User: The target is a bacterial pyruvate/ketoisovalerate oxidoreductase catalytic domain-containing protein: MEQQKNAKAKTMQVLIAGFGGQGVLFAGKFLAYLGMIGERQVSWLPSYGPEMRGGTANCSVILSSAPIGSPIVSAPDCLIAMNLPSFQKYQSQVKSGGVIVLDSSLIFNQPERGDLTVCSVPATQLAKDSGLEGLGNMILLGKFLRVCLPEQESAIGSALKKVVPAKKEHLMDANLRAISLGWNA

The starting minibinder is: EIKVAESFEEFKKYIEKGETPAIPPEKGREVLEYLRKKGYSQEEIIEIMDKPFKLYEEYLEEKLKEQ

Backbone model:
């Protein structure tokens, strides 16, 4: 624990990838606000390839204690994969020693790499079983936070308030429950 | 009708007028770097960029319905 008092600039590069831009973008935007509340420099960059129509969307999120140069995440520390095509496309880009958080309800393959931490969470099924349909993205994010940013736990509510529309305050509880479910999965 | 900025230069002109166009995601890096140069805060950049991408998704959905 002494290392945190003497830590140098740390940069965490996160790639969130799945179907549909809004669920991916929402998760990424939440993470960016979480980083800002933690007084980090942040970068949030959505991306859609030519396959966006019925294919994948992704979101590059960088959290850093130092200024961020490029917003491009080409070698993520963590991949959050919400579907099989995204997992297949991006798994090889994850840094050695990095983390993959994946939805095991939809992804049955394991990475062809022995150098990663793999967190398999059946997020889509858990969402269905818990009355949280459509919040599998936030369940996966909860697991990511437990593994990669556990020190940010107390800021989750404040970050959600930044991204959940004021008109839809009733969604705050559902999102908090989804994050907790993934955190404890 | 959703207006699409098909170049970074078009995007800059819209923003200077106080307007928000849709923008293809592949232009996102240039937009982000431009906003940083203009001195926008991190929060402002996120909120400015969020709307063009949502508008672009709506634009594409409209084009798919025409087919």

How does it sit?

Model: Every structure and binding outcome here is computed, not measured. The binder's helix 2 rests against target loops, with P25 at S47 and Y48, and R29 and L32 at P71. Along helix 3, binder Q42 hydrogen-bonds to the target backbone, I46 lies against target K29, M36 and W44, and F53 meets target P46. The binder's acids form salt bridges: E43 with target K162, and E47 and D50 with target K29.

User: Each round is made from the best design so far and compared with it. With P25V, is binding tightened or loosened?

Model: Seemingly neither, in the prediction. Valine touches target S47 and Y48 just as proline does, so either small nonpolar side chain appears adequate. P25 stays.

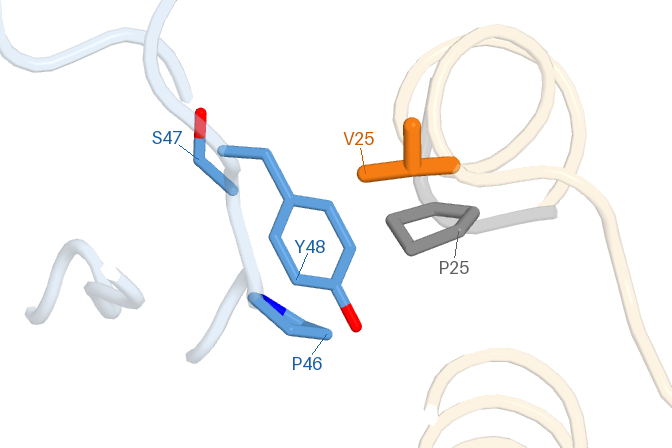
P25V near target P46, S47 and Y48, with the old side chain gray, the new one orange and target residues blue. Throughout, dashed lines are the polar contacts of just the one model drawn; the description keeps to bonds found in a majority of the models.

User: Would the Y56H variant bind more weakly or more strongly?

Model: Probably neither; the predictions are roughly equal. This helix 3 tyrosine has no steady contact, whereas histidine reaches target M52. The pose shifts, and target Y48 trades binder P25 and E57 for A22. Gains and losses may cancel, and Y56 remains.

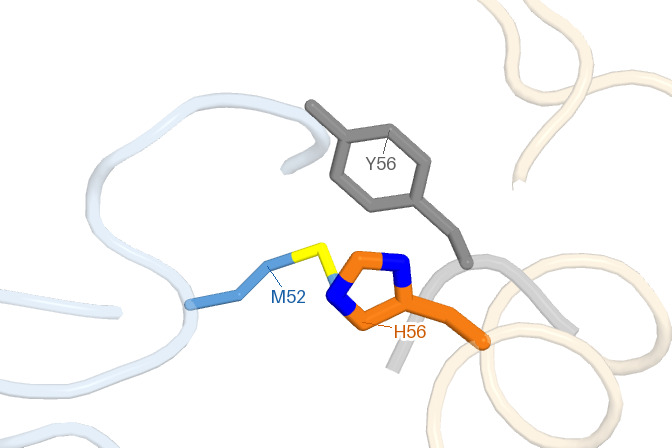
Y56H beside target M52, with the old binder laid onto the new pose.

User: Is Q42W a help, a hindrance, or neither?

Model: A predicted hindrance, so it is dropped. Glutamine hydrogen-bonds to the backbone of target R40 and V42. Tryptophan keeps the V42 bond and reaches target S43, W44 and P71, but gives up R40, M36 and Q41. Binder E47 also loses its salt bridge. The bulky ring probably cannot reproduce the amide's fit.

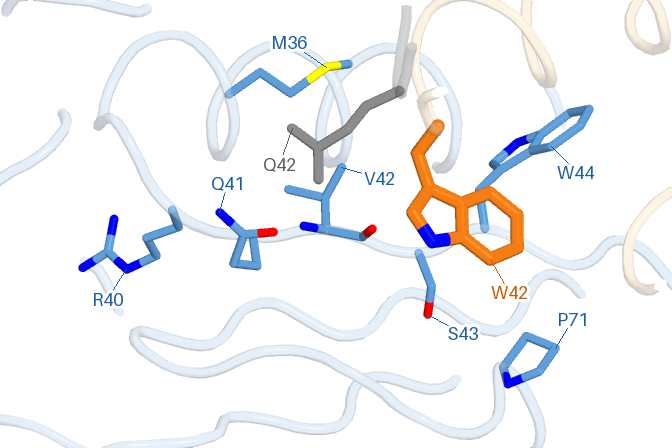
Q42W among target M36, R40, V42, W44 and P71.

User: Does E33L, in helix 2, tighten or loosen binding?

Model: Neither, by the look of the model. Glutamate only grazes target P71, and leucine settles against it, but that nonpolar contact apparently adds little. E33 is retained.

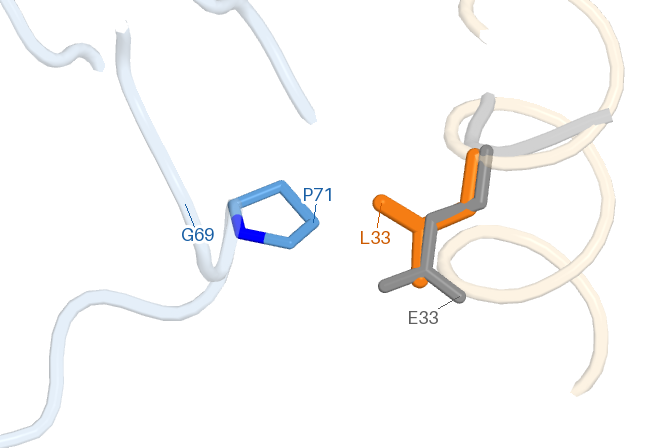
E33L near target G69 and P71.

User: Would I46D bind more weakly or more strongly?

Model: Far more weakly, the prediction suggests, and it is discarded. Isoleucine nestles against target M36, W44 and K29, while the aspartate variant cannot be placed reliably at all. Burying a charge in this largely greasy patch is probably too costly, even with a lysine nearby.

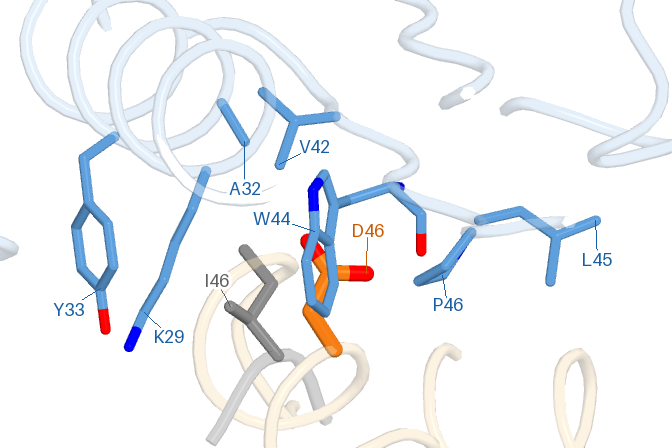
I46D near target K29, Y33 and W44, with the variant laid onto the earlier design's pose.

User: What is your verdict on I23L?

Model: A predicted help, and it becomes the best design so far. Neither side chain at this binder loop position touches the target consistently, so direct contacts don't explain the gain. An effect on the binder's own packing is possible.

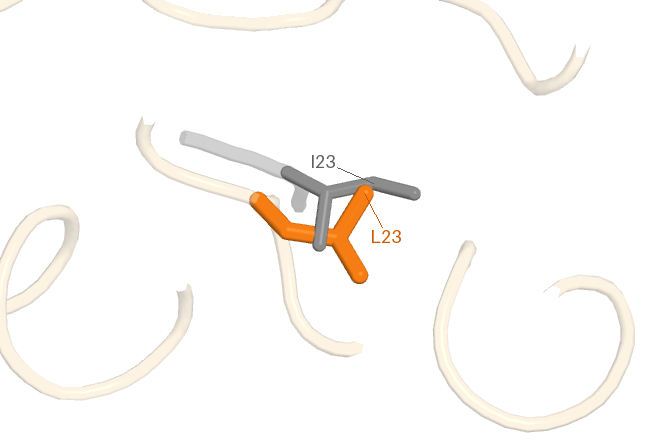
I23L, with no target residue close enough to draw.

User: With E43I, is binding tightened or loosened?

Model: Greatly loosened, going by the model, so E43 stays. Glutamate pairs with target K162 and lies against Y33 and M36; isoleucine keeps only M36. Binder R36 also loses its hydrogen bond to the target G69 backbone. The missing charge pair is a likely cause.

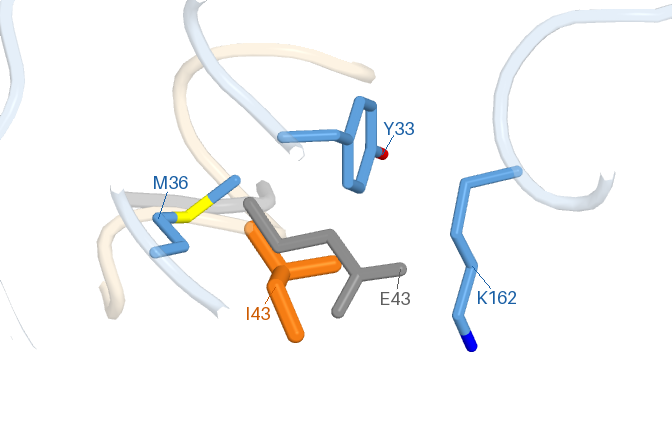
E43I near target Y33, M36 and K162.

User: Would the binder with R29K hold more weakly or more strongly?

Model: About equally, as computed. Lysine, also long and positive, lies along target P71 and I72 as arginine does, although binder L32 slips off P71. Arginine is kept.

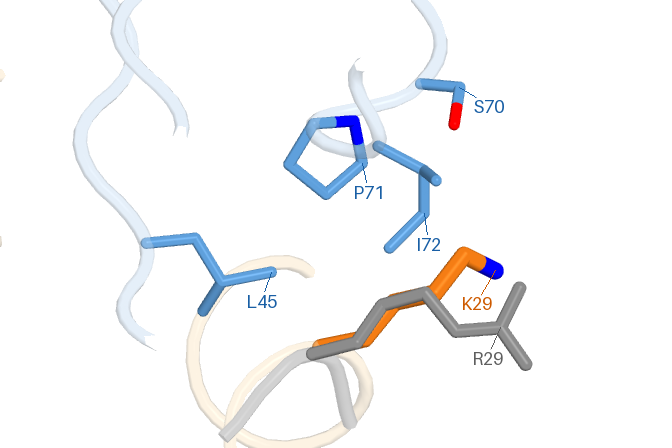
R29K beside target S70, P71 and I72.

User: Does E47H help or hinder?

Model: It is expected to hinder, and is set aside. Glutamate forms a salt bridge with target K29 and a hydrogen bond with Y33. Histidine, shorter and mostly neutral, holds neither, which plausibly explains the decline.

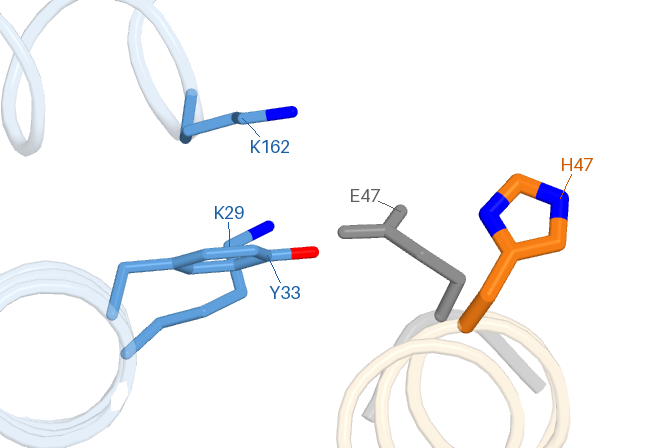
E47H near target K29, Y33 and K162.

User: Is binding tightened or loosened by E57Y?

Model: Seemingly neither, in the model. In the current design, this helix 3 glutamate touches target G21 and hydrogen-bonds to the Q22 backbone. Tyrosine exchanges that bond for contact with target L25 and A57, apparently an even trade, and is not adopted.

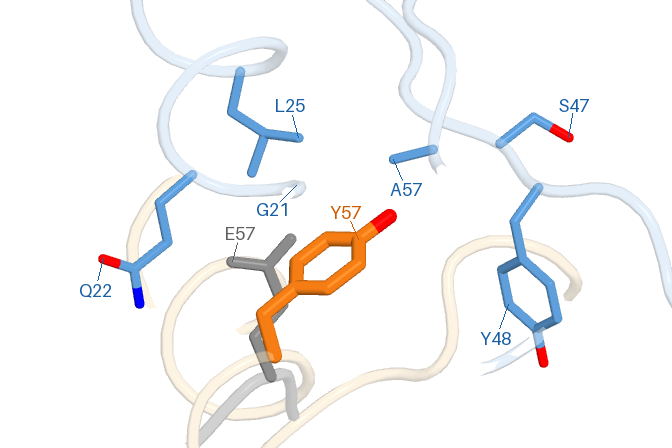
E57Y among target G21, Q22, L25 and A57.

User: Would L64N bind more weakly or more strongly?

Model: Probably neither, the prediction says. Near the end of helix 3, leucine has no lasting target contact in this design, and asparagine makes none either, so there seems little to lose. L64 remains.

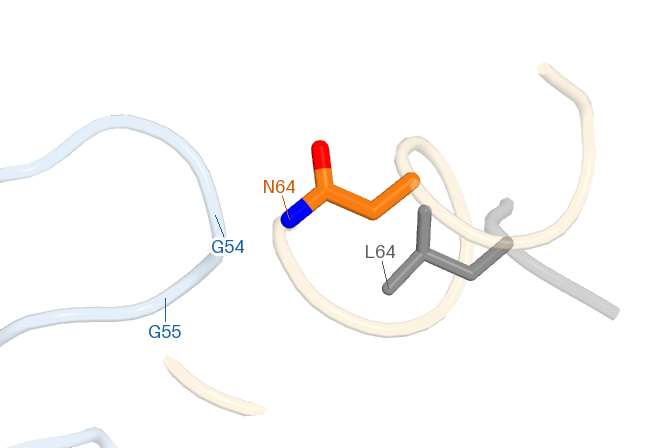
L64N near target G54 and G55.

User: And K54L, in the same helix: help, hindrance, or neither?

Model: A predicted hindrance, so the lysine stays. It sits near target K29, a like charge, and removing it might seem useful. Yet leucine finds no steady partner, the pose shifts, and binder F53 leaves target P46. That rearrangement may outweigh any relief from repulsion.

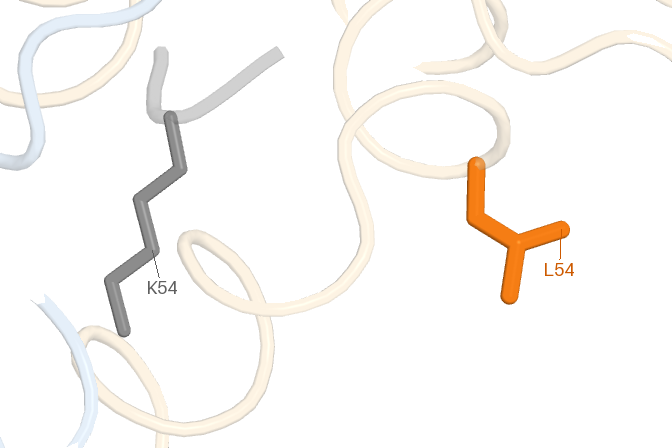
K54L, with the old binder laid onto the new pose and no target residue close enough to draw.

User: With E57L, is binding tightened or loosened?

Model: Tightened, by the look of the prediction, making this the best design so far. Leucine gives up glutamate's hydrogen bond but fits among target G21, Q22, Y48 and M52. Binder F53 gains a backbone hydrogen bond to target Y48, while binder P25 and K54 reach target P46 and L25, respectively. Since tyrosine brings no gain here, leucine's shape probably matters beyond simply removing the charge.

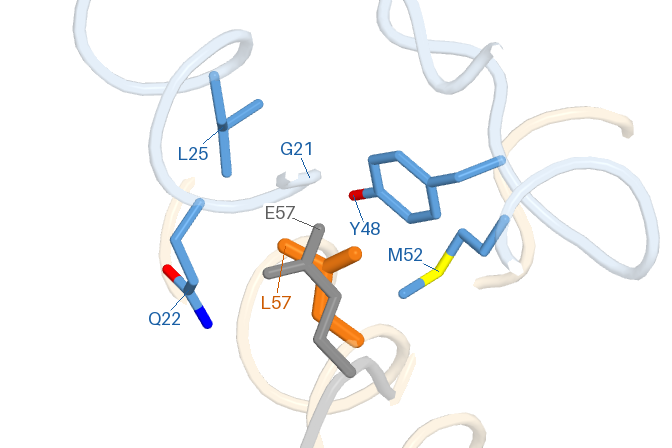
E57L among target G21, Q22, Y48 and M52.

User: Would L32I bind more weakly or more strongly?

Model: The two are modelled as roughly equal. Leucine now only brushes target S43, W44 and P71, and isoleucine is similarly peripheral at W44 and L45. Binder P25 loses target S47 at no evident cost. L32 is kept.

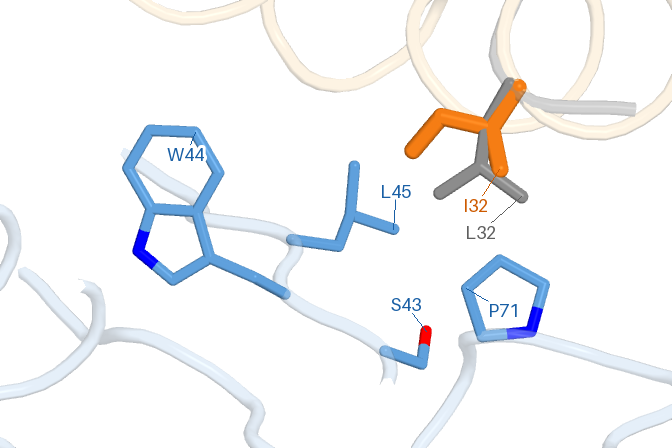
L32I near target S43, W44, L45 and P71.

User: What is the verdict on K3P?

Model: A large predicted hindrance, and it is rejected. Neither residue in this binder loop has a steady target contact, yet binder P25, E43 and F53 lose target P46, M36 and W44, respectively. Proline restricts the backbone and lacks an amide hydrogen, so it may disturb the fold, though the contacts don't establish that.

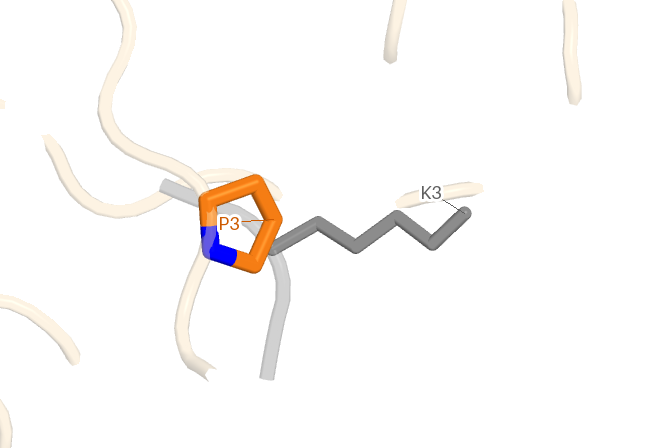
K3P, with no target residue close enough to draw.

User: Does Y56V tighten or loosen binding?

Model: It loosens it sharply, according to the model, so Y56 stays. Tyrosine now rests on target Y48, where valine makes no steady contact. Binder P25 also loses target P46 and S47, and binder F53 loses W44. Histidine is tolerated in the starting design, so a ring may be what counts, or valine may suit the helix poorly.

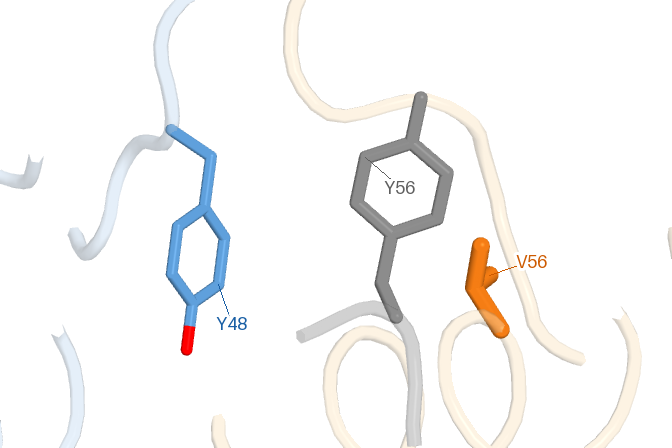
Y56V beside target Y48.

User: Which design comes out best overall?

Model: I23L+E57L, which has a confidently modelled interface and is predicted to bind far better than the start. Its sequence is: EIKVAESFEEFKKYIEKGETPALPPEKGREVLEYLRKKGYSQEEIIEIMDKPFKLYLEYLEEKLKEQ

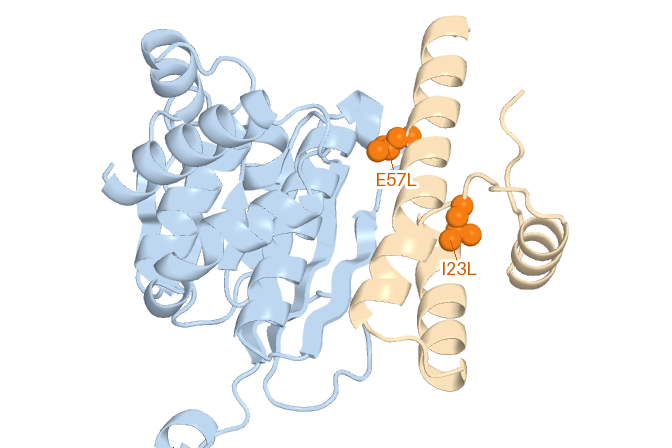
The whole final complex, with the target pale blue, the binder pale orange and the side chains that differ from the start as orange spheres.

User: What does this target want from a binder?

Model: The predictions favor a helix 3 that combines nonpolar packing with well-placed polar groups. That means hydrophobic I46 against target M36 and W44, acidic E43 and E47 facing target K162 and K29, and the Q42 amide bonding to the target backbone. Around target Y48, they favor leucine at binder position 57 and a ring at 56. Binder D50, F53 and R36 also hold the modelled interface, though no replacement tests them.

Away from the target, leucine is preferred at binder position 23, while positions 25, 29, 32, 33 and 64 tolerate the replacements tried. The predictions argue against a charge at 46, removing the acids at 43 or 47, tryptophan at 42, leucine at 54, valine at 56 and proline at 3.